Engineer: What surface does this minibinder cover on its target, a cyclic-phosphate processing Receiver domain-containing protein from a marine sediment metagenome?

The target is: MLVFILEDDPVRMEKFIRELSCDEIHHVETVDAGKELLLKNKYDLLLLDHDLGGEQMVDSWKQNTGYQLAKFIPKTQNKDTPCITHTCNPAGADNILSVLPHAIKVPFPSLNIAAIGEFVEQHKQGM

The starting binder is: QRSRRAAGGVVNEEVDEAFREFYDLLEGGASDEVIDAAMERYREEFPDQYEDLVRFYRRYRRRLQ

Folding the sequences together gives this model.
Amino acid sequence: MLVFILEDDPVRMEKFIRELSCDEIHHVETVDAGKELLLKNKYDLLLLDHDLGGEQMVDSWKQNTGYQLAKFIPKTQNKDTPCITHTCNPAGADNILSVLPHAIKVPFPSLNIAAIGEFVEQHKQGM
Amino acid sequence: QRSRRAAGGVVNEEVDEAFREFYDLLEGGASDEVIDAAMERYREEFPDQYEDLVRFYRRYRRRLQ
């Protein structure tokens, strides 16, 4: 399982690395770096935060937000890739879902990272 | 059993319920005493997820400054 993660918090990223059962993680902290990887690779899962650059509850229109990357995803080979937005920003999560309606909203404190691998495999089998 | 396949798999349901209640307290303007009690109960019930709550709360409070 190849996983894409947009996350700027090193504590959260350490938890993903420790608990996520997968073959490979591609981790970016910015929208621009994320666009490059999404054009080059087909992922099995996208994990999207919204608030980047050390800011919290950021307006989605700002260039370096997960919403801006989410708007780009439908233009890539990852348009149908399973997506979880783990942001605690409710407006940011809603905006991500508005452009990626197949995404699910799971605030990071509620996210069962260890279960993600099985969830992705079940999603593939149910497709 | 209904949540096991979609929501129960990647969502820790008991933690999610507690987090939603905590978030609602913050948005509702609960007193510091009510918030502190809620955080203590969260720590006792979900010790492995408590740091995630503390980091969220710290970030939430910075936005209000």

Analyst: It covers mostly loops. A binder loop pairs with the backbone of target Ser110 and Asn112, helix 2 lies over target Cys88, Pro90, Pro107 and Pro109, and helix 4 reaches target Asp9, Lys15, Gln56 and Met57. All structures and effects here are computed predictions, with no binding measurements behind them.

Engineer: What does valine in place of the binder's Arg63 do?

Analyst: It is predicted to impair binding severely. Arg63, in helix 4, rests against target Met57, while the variant has no reliable placement. Valine's poor fit to helices may contribute. The starting design remains the incumbent, the best so far, on which each new design builds.

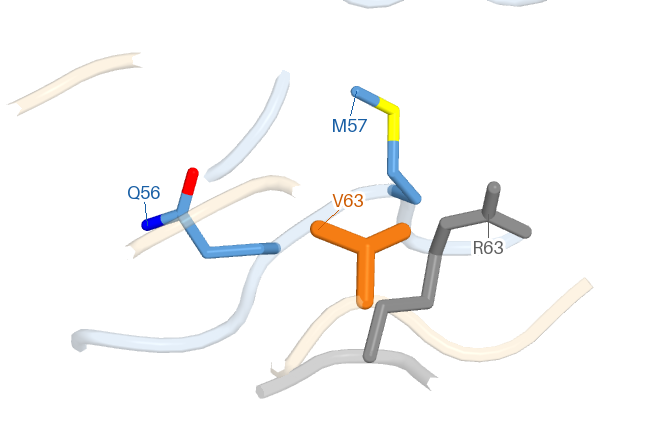
Valine (orange) in place of Arg63 (gray), laid onto the earlier design's pose, with target Gln56 and Met57 in blue. Each close-up shows one of several predicted models, with close polar atoms joined by dashes; the discussion ignores those that don't recur across predictions.

Engineer: And tryptophan in place of Ala6, methionine in place of Val10 and threonine in place of Asn12?

Analyst: That design underperforms in silico. In the incumbent, Ala6 grazes target Phe119, and loop residues Val10 and Asn12 make backbone hydrogen bonds to target Asn112 and Ser110. The variant's position is uncertain, and no single mutation can be blamed.

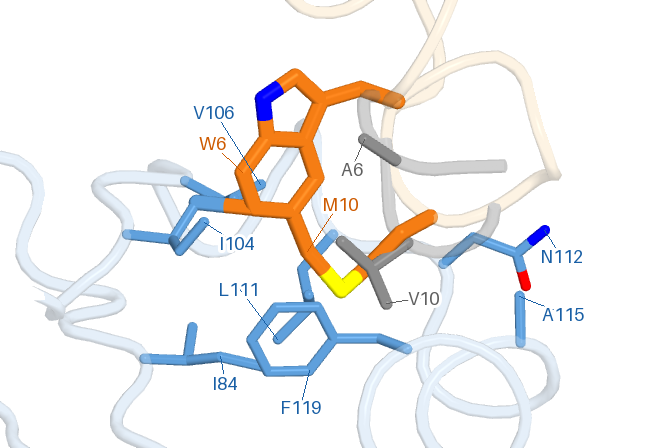
Methionine in place of Val10 and tryptophan in place of Ala6, with target Val106, Asn112 and Phe119.

Engineer: What about aspartate in place of Glu51, phenylalanine in place of Arg59 and valine in place of Arg63?

Analyst: This is expected to be a much weaker binder, and it cannot be placed reliably. Phenylalanine cannot keep Arg59's salt bridge to target Asp9, while Glu51 only skims target Val11. Valine at 63 is already costly alone, so the others' share is unclear.

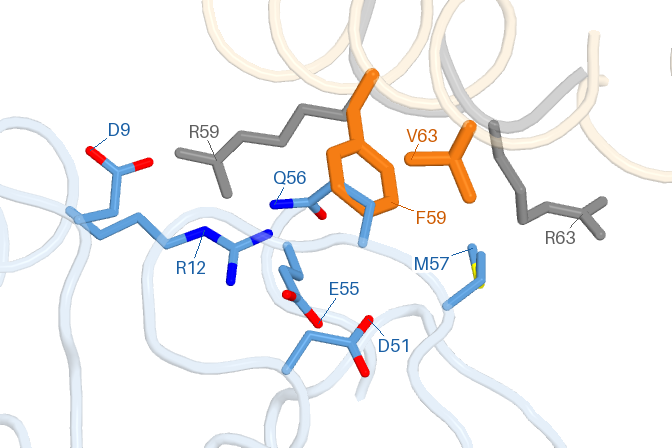
Phenylalanine in place of Arg59 and valine in place of Arg63, laid onto the earlier pose, with target Asp9, Gln56 and Met57.

Engineer: And leucine in place of Tyr23, histidine in place of Arg55 and lysine in place of Arg59?

Analyst: Together they are predicted to improve binding, and all enter the incumbent. Leu23 keeps the contact with target Pro90. His55 trades a salt bridge to target Asp9 for a hydrogen bond. Lys59 still pairs with that aspartate but lacks arginine's close approach to target Arg12. Less repulsion may help, though no mutation is isolated.

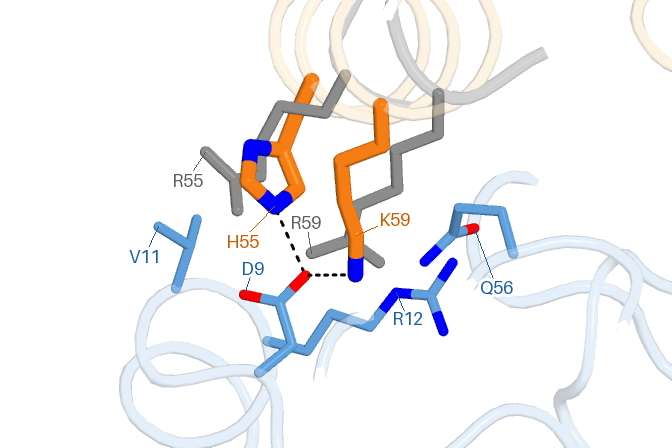
Lysine in place of Arg59 and histidine in place of Arg55, with target Asp9, Val11, Arg12 and Gln56.

Engineer: How about threonine in place of Val10, tyrosine in place of Phe19 and asparagine in place of Arg63?

Analyst: They are predicted to be very harmful. Position 10 loses target Ala115, position 19 loses target Cys88, and position 63 loses target Met57. Binder Leu23 also leaves target Pro90. The added hydroxyls may suit these nonpolar patches poorly.

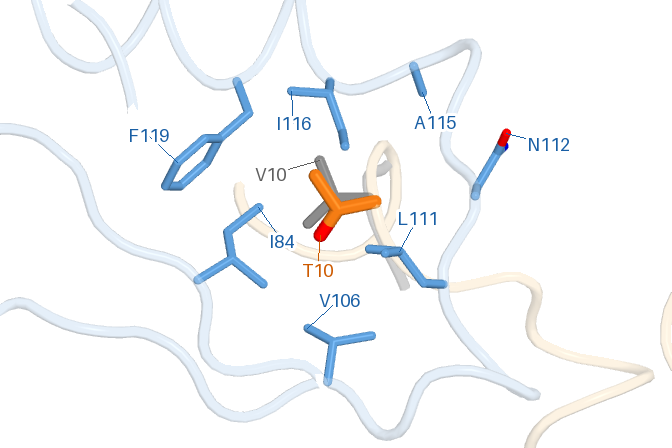
Threonine in place of Val10, with target Ala115, Ile116 and Phe119.

Engineer: Serine in place of Ala6, with glycine in place of Asn12?

Analyst: The pair underperforms badly in silico. Position 6 gives up faint contacts with target Glu118 and Gln122, and Gly12 keeps the backbone bond to target Ser110. Contacts explain little here, though glycine may loosen the loop.

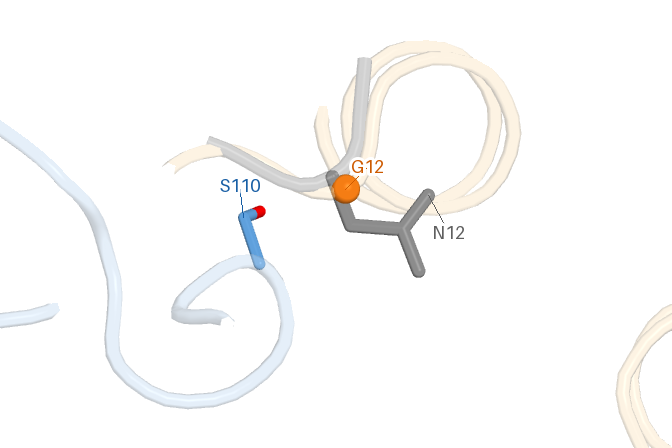
Glycine in place of Asn12, with target Ser110.

Engineer: What does isoleucine in place of Val15 do?

Analyst: It is predicted to impair binding. In helix 2, valine brushes target Pro109 and Ser110, whereas isoleucine sits more fully against the serine. That closer contact does not explain the loss.

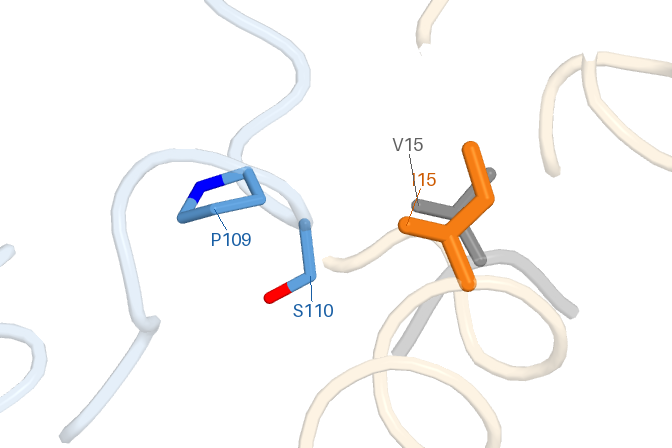
Isoleucine in place of Val15, with target Pro109 and Ser110.

Engineer: And asparagine in place of Ala7, isoleucine in place of Val10 and tryptophan in place of Val11?

Analyst: A far weaker binder is expected. Asn7 stays peripheral, Ile10 adds contacts with target Ile84 and Val106, and Trp11 still meets target Val106. The loop may accommodate extra bulk poorly, but the contacts show no clear cause.

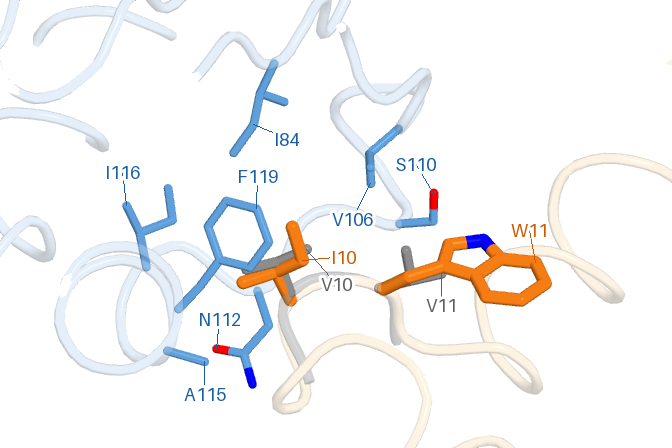
Isoleucine in place of Val10 and tryptophan in place of Val11, with target Ile84, Val106 and Phe119.

Engineer: Leucine in place of His55, with tyrosine in place of Lys59?

Analyst: These are predicted to impair binding greatly, leaving no dependable bound arrangement. Both original residues make polar contacts with target Asp9. Leucine offers no side-chain hydrogen bond and tyrosine no positive charge, so that carboxylate plausibly lacks suitable partners.

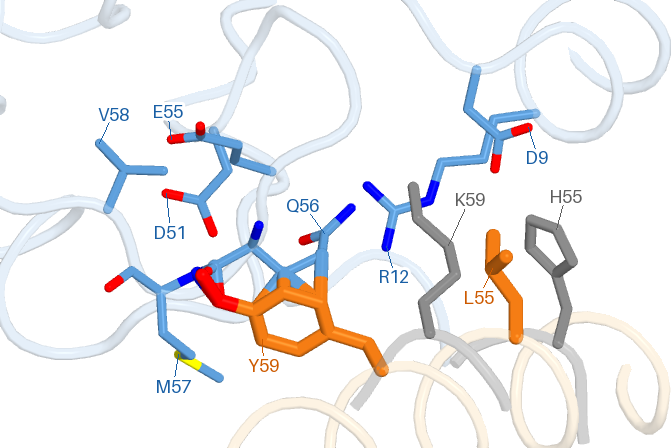
Tyrosine in place of Lys59 and leucine in place of His55, with target Asp9, Arg12 and Gln56.

Engineer: What about leucine in place of Val11 and serine in place of Arg63?

Analyst: This design outperforms in silico and becomes the incumbent. Leu11 keeps the nonpolar contact with target Val106, while Ser63 retains target Gln56 and lets go of target Met57. Arginine is evidently dispensable in this combination, but either mutation could supply the gain.

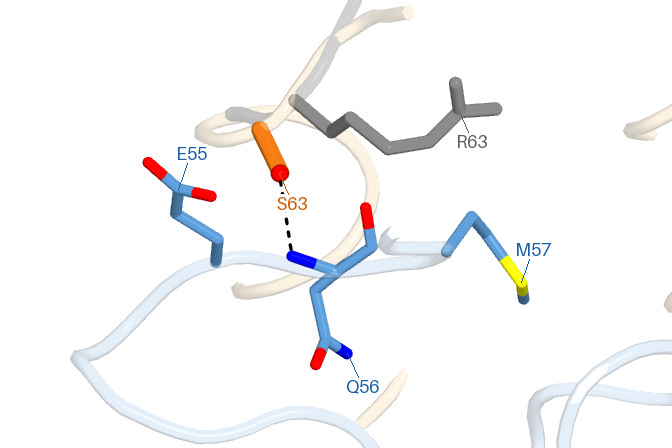
Serine in place of Arg63, with target Glu55, Gln56 and Met57.

Engineer: Isoleucine in place of Ala7, with glutamine in place of Asp16?

Analyst: The combination is predicted to be harmful. Ile7 settles against target Ile104, Gln16 meets target Pro107, and binder Arg20 gains target Pro90. However, Asp16's hydrogen bond to target Ser110 disappears, which may outweigh those additions.

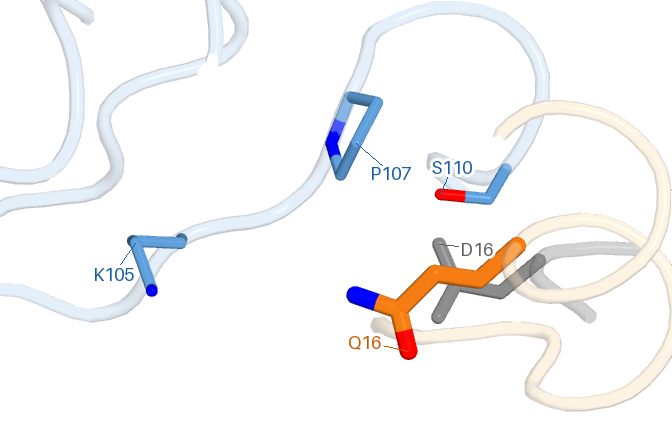
Glutamine in place of Asp16, with target Lys105, Pro107 and Ser110.

Engineer: And tryptophan in place of Phe56 with alanine in place of Ser63?

Analyst: That is expected to be a weaker binder. Position 56 still lies against target Met57 and Cys88, and position 63 against target Gln56, so the contacts leave the decline unexplained.

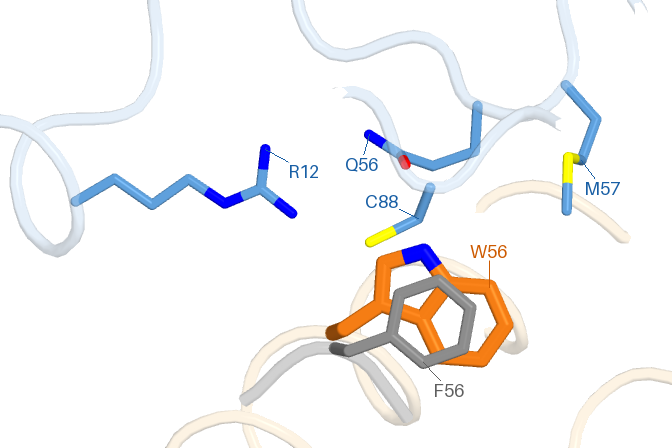
Tryptophan in place of Phe56, with target Met57 and Cys88.

Engineer: How does methionine in place of Phe19 fare?

Analyst: It underperforms in silico by a wide margin. Both side chains reach from helix 2 to target Cys88, Pro107 and Pro109. With the partners unchanged, shape may matter: a flat, rigid aromatic ring probably fits against prolines better than a flexible chain does.

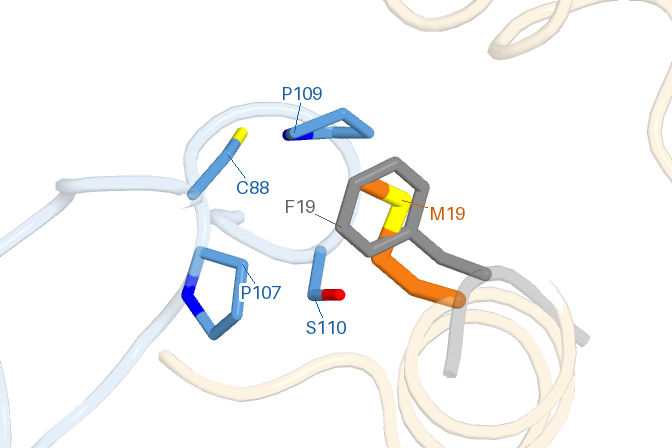
Methionine in place of Phe19, with target Cys88, Pro107 and Pro109.

Engineer: What about methionine in place of Leu23, arginine in place of Lys59 and phenylalanine in place of Tyr60?

Analyst: They are predicted to impair binding. Leu23 sits against target Met57 and Pro90, whereas methionine only skims target Met57 and Cys88. Arg59 adds a salt bridge to target Asp8, and Phe60 keeps target Met57. Looser packing at 23 is one possible cause.

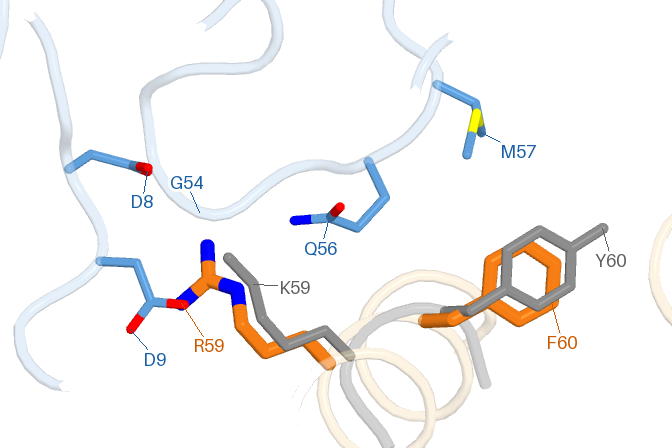
Arginine in place of Lys59 and phenylalanine in place of Tyr60, with target Asp8, Asp9 and Met57.

Engineer: Isoleucine in place of Leu11, with tyrosine in place of Asp52?

Analyst: A weaker binder is expected. Ile11 still meets target Val106. In helix 4, Tyr52 gains a hydrogen bond to target Arg18 but forfeits the salt bridge to target Lys15 and the contact with target Pro109. The charge pair may be worth more.

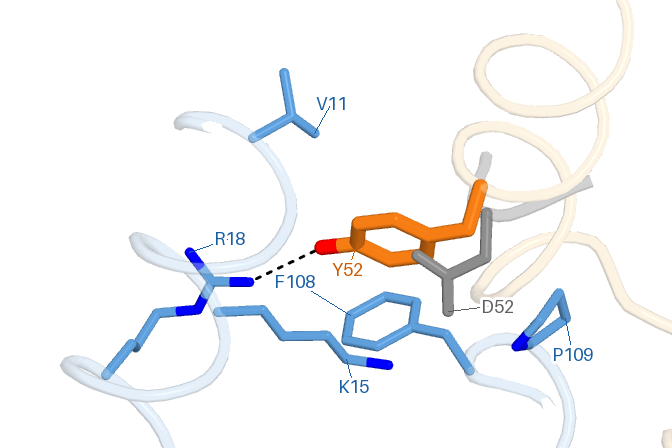
Tyrosine in place of Asp52, with target Lys15, Arg18 and Phe108.

Engineer: And asparagine in place of Ser3?

Analyst: It is predicted to be helpful and joins the incumbent. Ser3, in helix 1, has no consistent target partner. Asparagine lies against target Ile104 and Lys105 and hydrogen-bonds to the latter's backbone, so its longer reach probably adds an anchor.

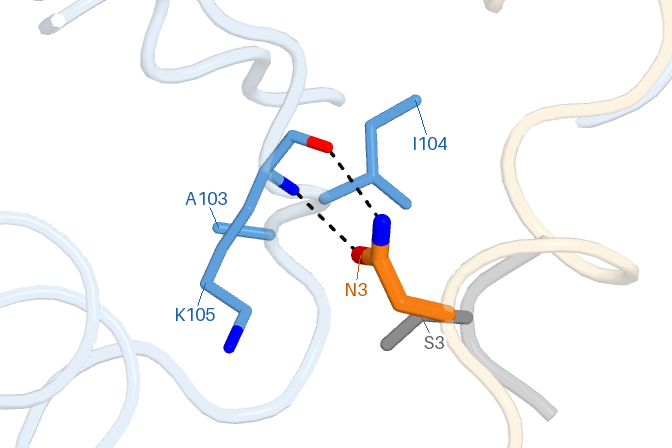
Asparagine in place of Ser3, with target Ala103, Ile104 and Lys105.

Engineer: Which design is best overall?

Analyst: The one carrying Asn3, Leu11, Leu23, His55, Lys59 and Ser63. It has a confidently modelled interface and is expected to be a much stronger binder than the start.

Its sequence is: QRNRRAAGGVLNEEVDEAFREFLDLLEGGASDEVIDAAMERYREEFPDQYEDLVHFYRKYRRSLQ

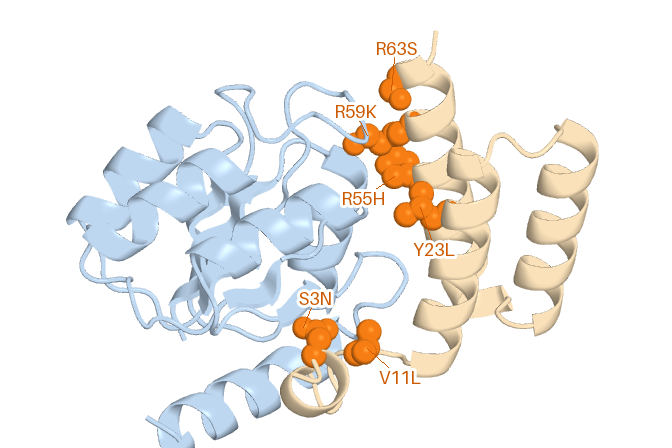
The whole final complex, target pale blue and binder pale orange, with side chains that differ from the start as orange spheres.

Engineer: So what does this target want from a binder?

Analyst: The predictions favor a loop at binder positions 9 to 12 that pairs with the backbone of target Ser110 and Asn112, with the moderately sized Val10 and Leu11 covering nonpolar surface. Binder Asn3 adds a hydrogen bond to target Lys105, and binder Asp16 one to target Ser110.

Across the target's prolines, Cys88 and Met57, they favor hydrophobic packing from binder Phe19, Leu23, Phe56 and Tyr60. Helix 4 also supplies polar partners: an acid at 52 for target Lys15, histidine at 55 and lysine at 59 for target Asp9, and serine at 63 beside target Gln56.

Single mutations argue against methionine at 19, isoleucine at 15 and valine at 63. Less directly, combined mutations argue against extra bulk or glycine in the loop, and against trading hydrogen bonds or salt bridges for larger, less polar side chains.